Swapping residues in a minibinder for a Myxococcota peptidyl-prolyl cis-trans isomerase

Target sequence: MQPLRLAPTALALLALACAKDPAPAAAYQGEPAAVVSETCDPASLRDTTEGRACVFIERFASGEGPEAARGQWVRVHYVALLPGGAQLDSSHGDKPLYFKLGHSNDVISGVHEGVEGMQVGERRRITVPPKLGYRGRKLPGVPPDANLTFLVELVDLAQG

Starting binder: MKYILYKMEGDKPVLYAPEPLSEEEKRIYVSEAEDVIPWRANGNQYTAVFLADGSTYLLRELR

The two are predicted to dock like this:
Amino acid sequence: MQPLRLAPTALALLALACAKDPAPAAAYQGEPAAVVSETCDPASLRDTTEGRACVFIERFASGEGPEAARGQWVRVHYVALLPGGAQLDSSHGDKPLYFKLGHSNDVISGVHEGVEGMQVGERRRITVPPKLGYRGRKLPGVPPDANLTFLVELVDLAQG
Amino acid sequence: MKYILYKMEGDKPVLYAPEPLSEEEKRIYVSEAEDVIPWRANGNQYTAVFLADGSTYLLRELR
């Protein structure tokens, strides 16, 4: 019997060979081009002027055209990451997530906040505190007190 | 849209209704909730519903 487990090294090699889509996280590493959330303290995820919970937003690629506004329909590709980088969910390899910005109940408030103002083609890393995510509730696979990271690309802004 | 209804028993979701719920039936669960949280995992969209009595239900969107 082969003693080889599903080694991360072997899976990573296979992924590199076949999986352009499964490795979008590389586009969100290193120094961001800008910090979009200038008043959100990245250590506490508290707004320095208002004191409320905030999302920390880092831009890794600029977009073009109109900025996404509340009330508009958006299409995003995303990866949701747990602390330590494990993947909770991803839209890659499937159709983009489609939702009404600021309104859809299918999307946590931190993602609404982090997508607002994006232009098509823009990529953001959005760090979401529990209060703007799952609010300490027990859900399968989600640590209740953890910050979550969303790697997001706005792929379309519906003309509506 | 139809939804599979689970009830949380400890940390495990357990199927609670034998048939998928309609949109109207989902709306009733949501309307009675103390808190409602959207939740996505492994390509599935869930709605977590927390009731005042401490019970938690999950509605999985069928696509």
């Amino acid at each position: 019997m082969q003693p080889l487990r599903l080694a991360p090294t072997a899976l990573a090699l296979l992924a590199l060979a076949c999986a352009k889509d499964p490795a979008p996280a590389a586009a969100y590493q290193g120094e961001p081009a800008a910090v979009v959330s200038e008043t959100c303290d990245p250590a506490s995820l508290r707004d320095t002027t208002e004191g409320r919970a905030c999302v920390f937003i880092e831009r890794f690629a600029s977009g073009e055209g109109p900025e996404a506004a509340r009330g508009q329909w958006v299409r995003v590709h995303y990866v949701a990451l747990l602390p330590g980088g494990a993947q909770l969910d991803s839209s890659h390899g499937d159709k983009p997530l489609y939702f009404k910005l600021g309104h859809s109940n299918d999307v946590i408030s931190g993602v609404h906040e982090g997508v607002e103002g994006m232009q098509v083609g823009e990529r953001r890393r959005i760090t979401v505190p529990p209060k703007l995510g799952y609010r300490g509730r027990k859900l399968p696979g989600v640590p209740p007190d953890a910050n979550l990271t969303f790697l997001v690309e706005l792929v379309d802004l519906a003309q509506g | 849209m139809k939804y599979i209804l689970y009830k949380m028993e400890g940390d495990k979701p357990v199927l609670y209704a034998p048939e998928p719920l309609s949109e109207e039936e989902k709306r009733i669960y949501v309307s009675e909730a103390e808190d409602v949280i959207p939740w996505r995992a492994n390509g599935n969209q869930y709605t977590a519903v927390f009731l005042a009595d401490g019970s938690t239900y999950l509605l999985r969107e069928l696509r």

None of these binders has been made or tested, and all structures and binding effects are computed predictions.

1. The first mutant, F50I, is predicted to be very harmful. In the starting design, our current lead, Phe50 sits on the binder's fourth strand and rests against target Arg137. With isoleucine there, the binder cannot be placed reliably. A flat aromatic ring can lie along an arginine side chain, and a shorter, branched residue probably covers it less well.

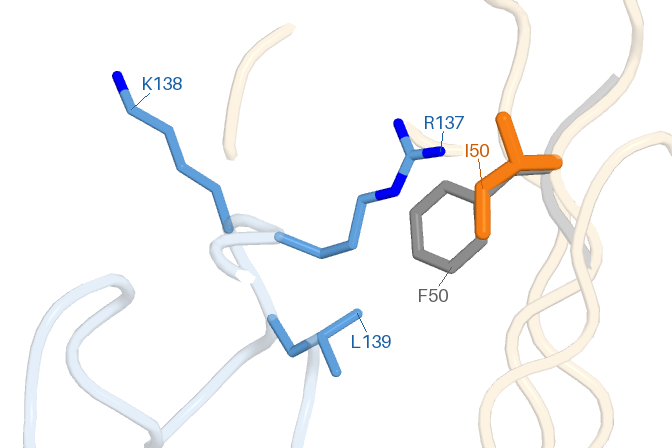
F50I is shown with the old side chain in gray, the new one in orange, and target Arg137, Lys138 and Leu139 in blue. These views use one predicted model apiece and draw its polar contacts as dashes; some don't hold up in repeat predictions, and the text doesn't count them.

2. Pairing R40K with L58W brings a large predicted loss. Binder Arg40, on the third strand, hydrogen-bonds to target Tyr78 and forms a salt bridge with target Asp89, while Leu58, on the fifth, touches target Pro140. The mutant's position is uncertain. Lysine has fewer hydrogen-bond donors and tryptophan needs more room, so either swap could be responsible.

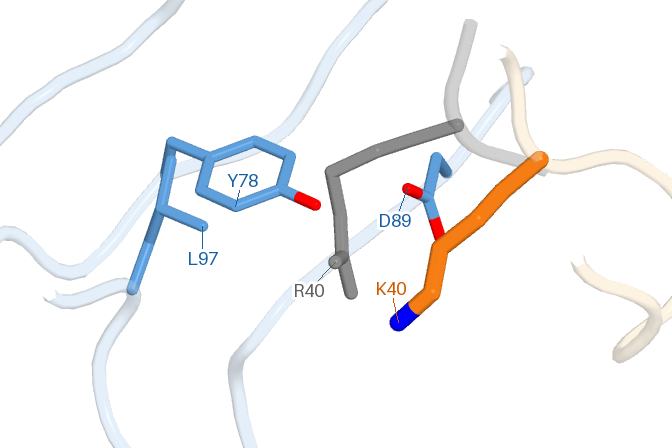
R40K is shown with target Tyr78, Asp89 and Leu97.

3. The P13W and F50E mutant comes out far behind in the prediction. Binder Pro13, on the second strand, only grazes target Pro140, and the mutant has no dependable binding geometry. Glutamate might seem a natural partner for target Arg137, but it gives up the ring at position 50. The bulky new tryptophan may also contribute.

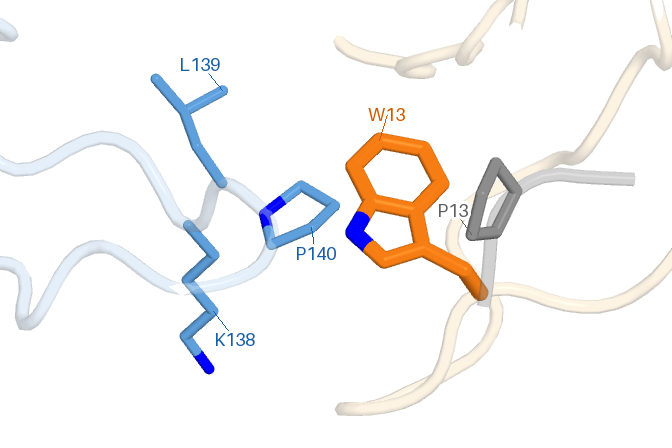
P13W is shown with target Lys138, Leu139 and Pro140.

4. On its own, F50T is expected to reduce affinity sharply. The binder again finds no clear placement. Small, polar threonine fares poorly just as hydrophobic isoleucine does, which suggests that the ring's size and shape matter, either against target Arg137 or within the binder's own fold.

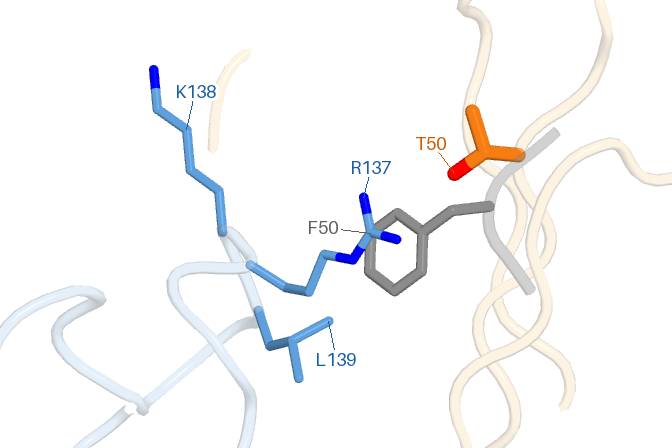
F50T is shown with target Arg137, Lys138 and Leu139.

5. Together, I37H and F50Q are predicted to impair binding severely. Ile37, on the binder's third strand, nestles against target Tyr134, Arg135 and Arg137. Both swaps put polar groups in place of nonpolar ones, and the modelled complex becomes unreliable. Since replacing Phe50 alone can do that, we learn little about histidine at 37.

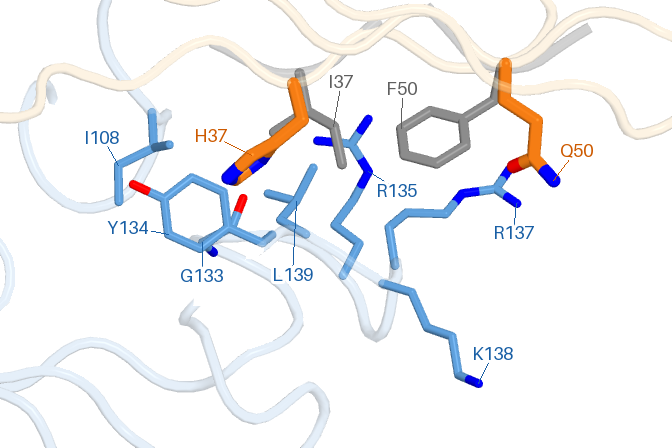
I37H and F50Q are laid onto the earlier design's pose, near target Tyr134, Arg135, Arg137 and their neighbors.

6. A predicted loss follows from R40Q with A41G. Glutamine lacks the charge that pairs binder Arg40 with target Asp89. Glycine removes the methyl group with which binder Ala41 brushes target Leu88 and Asp89, and may loosen the third strand. The mutant cannot be positioned with confidence, so both explanations are tentative.

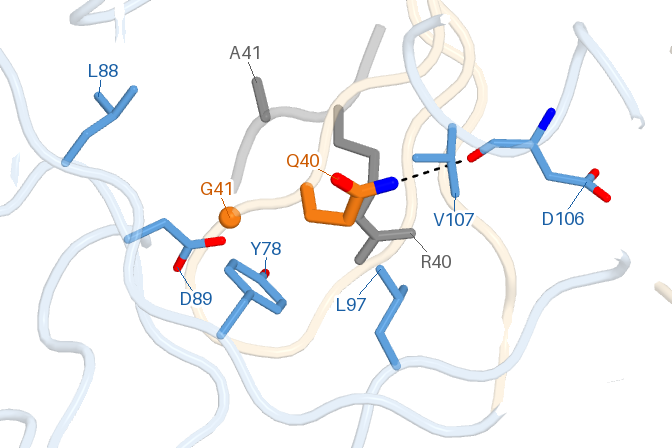
R40Q and A41G are shown with target residues including Tyr78, Leu88 and Asp89.

7. Combining Q45A and E61R is predicted to be helpful. Gln45, on the binder's fourth strand, skims target Asp106, whereas alanine makes no lasting contact. On the fifth strand, Glu61 has no steady partner, but Arg61 forms a salt bridge with that aspartate. The charge reversal is a plausible cause, though the swaps are not tried separately. Elsewhere, binder Phe50 gains contact with target Leu139, Leu58 leaves target Pro140, and Arg40 loses its bonds to target Tyr78 and Asp89. This mutant becomes the current lead.

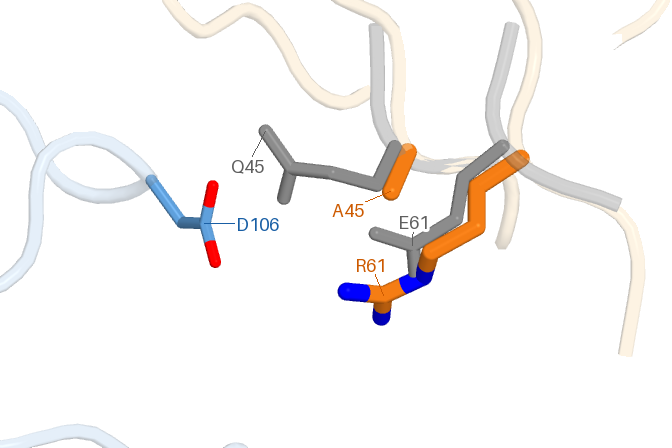
E61R and Q45A are shown with target Asp106.

8. R40V is expected to reduce affinity. In the current lead, binder Arg40 lies against target Leu97, and valine does so too, so the contacts do not explain the result. Arginine's length or positive charge may still be useful near the target's aspartates.

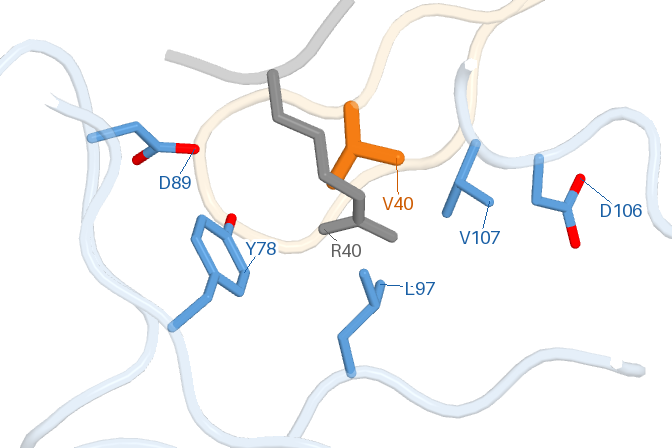
R40V is shown with target residues including Asp89, Leu97 and Asp106.

9. With A41Y, the binder comes out behind in the prediction. Tyrosine turns a glancing touch on target Leu88 into a fuller contact, and binder Leu58 returns to target Pro140. However, binder Asp11 and Glu34 lose their salt bridges to target Lys138 and Arg137, respectively, and binder Pro38 parts from target Ile108. The larger ring seems to fit at the expense of contacts elsewhere.

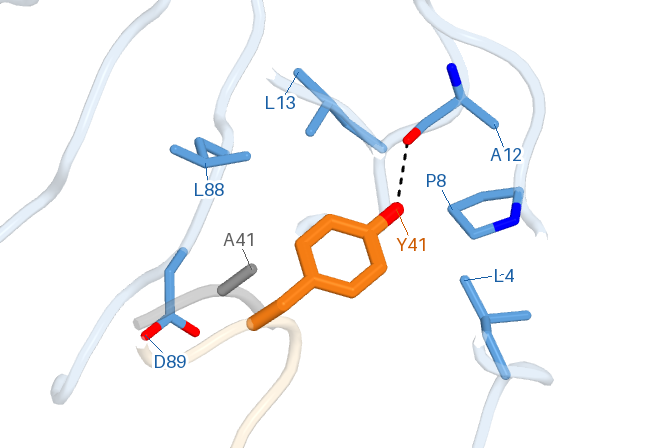
A41Y is shown with target residues including Leu88 and Asp89.

10. The double swap R40E and A41P is predicted to be strongly harmful. The binder's Arg40 and Ala41 lie by target Leu97 and Leu88, but the mutant has no trustworthy placement. Glutamate could be repelled by target Asp89, while proline lacks a backbone NH and often distorts strands.

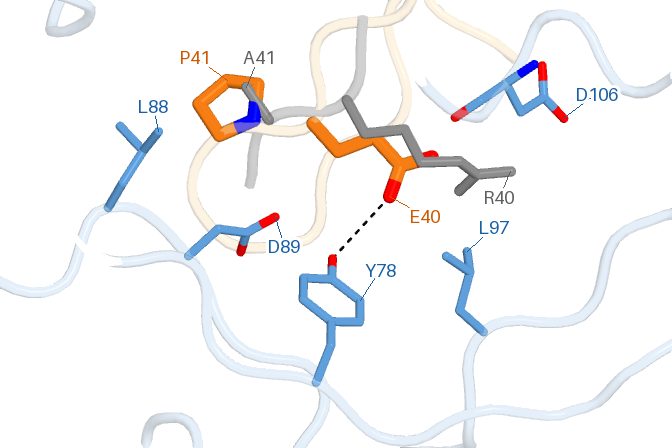
R40E and A41P are shown with target residues including Leu88, Asp89 and Leu97.

11. Making D35N and R63A together gives a steep predicted loss. Asp35, on the binder's third strand, forms salt bridges with target Arg135 and Arg137, and the binder's terminal Arg63 pairs with target Asp94. Both swaps remove a charge, and the binding geometry becomes uncertain. These ion pairs probably help hold the binder in place, but their shares cannot be separated.

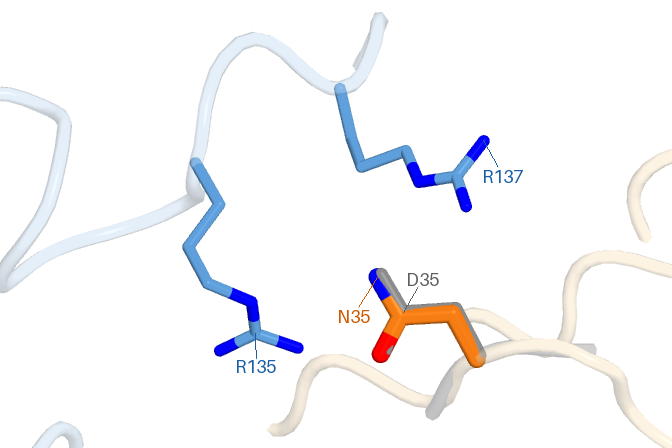
D35N is laid onto the earlier design's pose beside target Arg135 and Arg137.

12. E34A with R40K is predicted to impair binding. Alanine removes the salt bridge between Glu34, on the binder's third strand, and target Arg137, while Lys40 keeps the contact with target Leu97. The binder shifts, bringing its Leu58 onto target Pro140 but drawing its Pro38 away from target Asn105, Val107 and Ile108. The lost bridge may matter, though lysine could also be at fault.

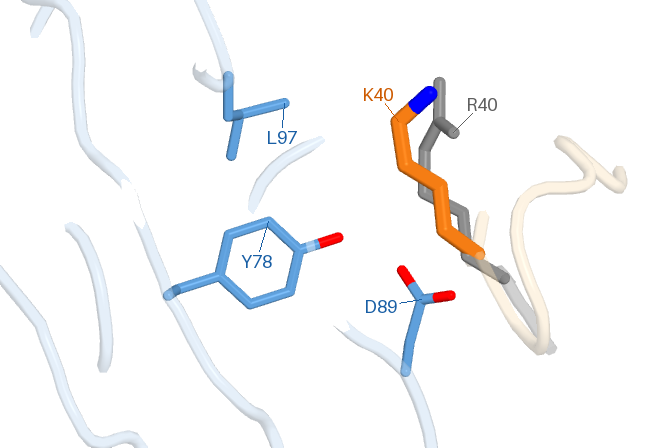
R40K is shown with target Tyr78, Asp89 and Leu97, with the old binder laid onto the new pose.

13. D35E is expected to enhance affinity. Like the aspartate before it, binder Glu35 forms salt bridges with target Arg135 and Arg137 and leans on the latter. With the partners unchanged, one inference is that the extra methylene lets the acid reach them more comfortably. The swap joins the current lead.

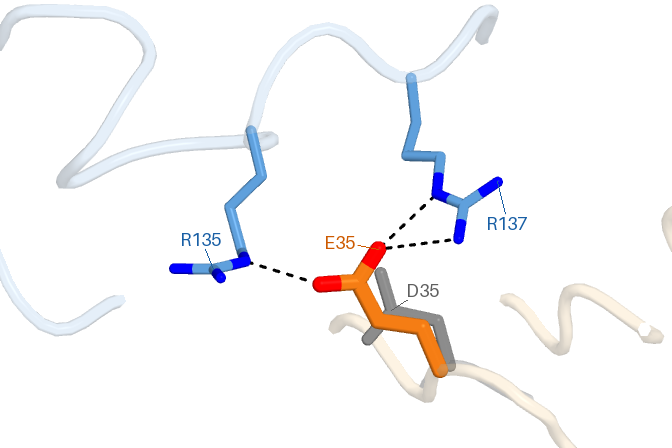
D35E is shown with target Arg135 and Arg137.

14. L5A and W39Y together yield a large predicted gain. Position 5, on the binder's first strand, makes no steady target contact with either side chain. On the third strand, Tyr39 keeps tryptophan's contacts with target Tyr134, Leu139 and Pro140 and adds a hydrogen bond to the Pro140 backbone, although binder Ile37 loses touch with target Arg137. An aromatic ring with a hydroxyl seems well suited here, but L5A could be acting through the binder's fold. Both swaps are carried into the current lead.

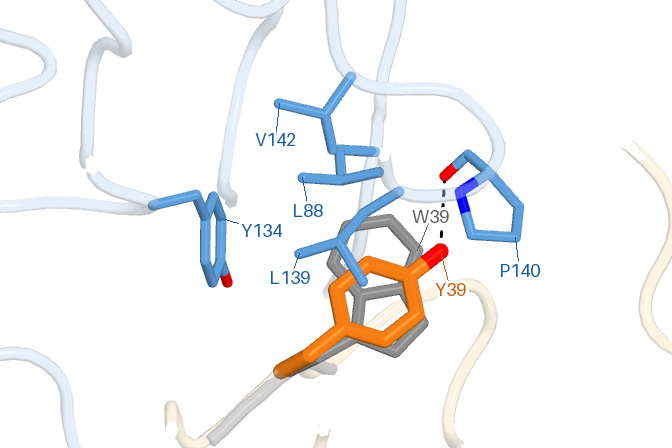
W39Y is shown with target residues including Tyr134, Leu139 and Pro140.

15. The mutant carrying P38R and N42G falls far behind in the prediction. Pro38, on the binder's third strand, fits against the target loop from Asn105 to Ile108. Asn42, in the binder's next loop, makes hydrogen bonds involving backbone atoms with target Leu88 and Asp89. No reliable complex emerges after the swaps. Arginine may be too large for proline's niche, and glycine may make the binder's loop too flexible.

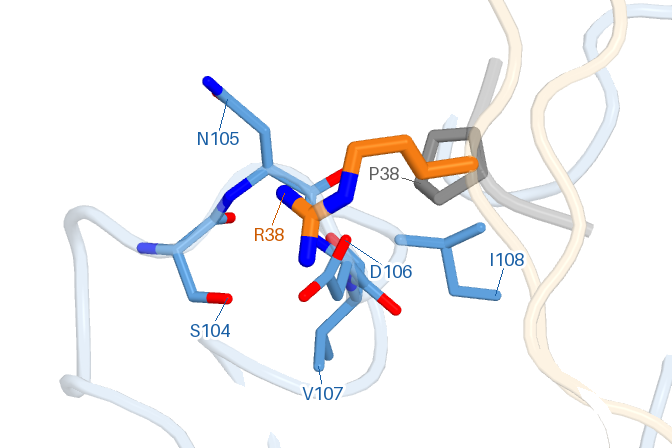
P38R is laid onto the earlier design's pose beside the target stretch from Ser104 to Ile108.

16. E35R is predicted to impair binding greatly. Binder Arg35 still lies against target Arg135 and Arg137, but positive charge now faces positive charge where there were salt bridges. Binder Glu34 also loses its bridge to target Arg137. Repulsion is the likely cause, consistent with the predicted gain from glutamate at this position.

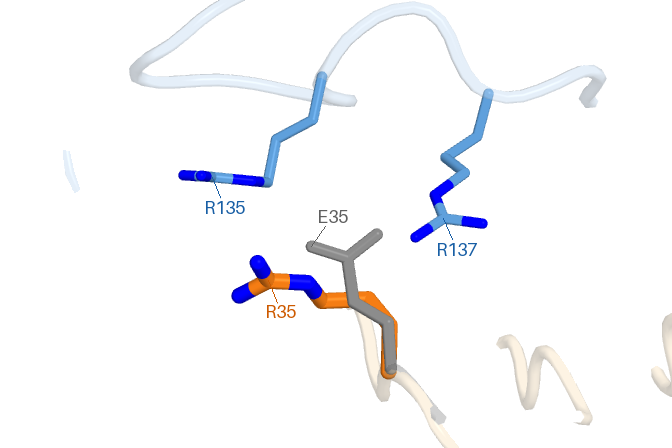
E35R is shown with target Arg135 and Arg137.

The best design overall is mutant 14, which carries L5A, D35E, W39Y, Q45A and E61R. It comes out far ahead of the start in the prediction, with a confidently modelled interface.

Final binder: MKYIAYKMEGDKPVLYAPEPLSEEEKRIYVSEAEEVIPYRANGNAYTAVFLADGSTYLLRRLR

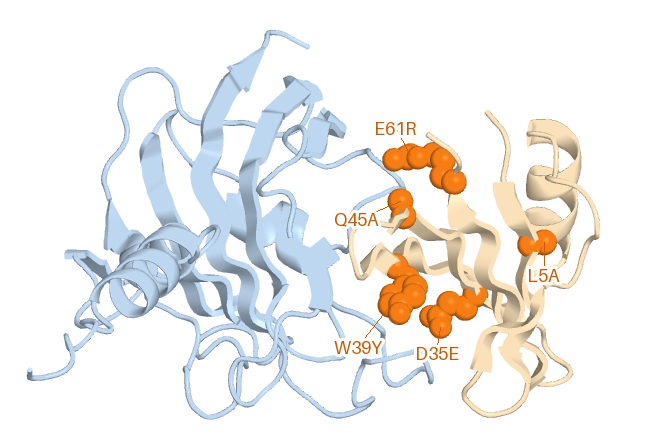
The final complex has the target in pale blue, the binder in pale orange, and side chains that differ from the start as orange spheres.

For this target, the predictions favor an interface carried by the binder's third strand and the loop after it. Acids at binder positions 34 and 35 meet the target's Arg135 and Arg137 patch, with glutamate preferred at 35. Nonpolar Ile37 and compact Pro38 fit the target's loops, and tyrosine at 39 offers both a ring and a hydrogen bond at target Pro140. Arginine at 40 and a small alanine at 41 lie by target Leu97 and Leu88, while the binder's Asn42 and Gly43 hydrogen-bond to the target's Leu88 and Asp89 segment.

Outside that stretch, the predictions favor keeping binder Phe50 against target Arg137 and Leu139, nonpolar residues at 8, 13 and 58 around target Pro140, and Arg63 opposite target Asp94. Arg61 arrives with a predicted gain, though its bridge to target Asp106 is absent from the final model. The clearest things to avoid are positive charge at 35, loss of the ring at 50, valine at 40 and a bulky tyrosine at 41.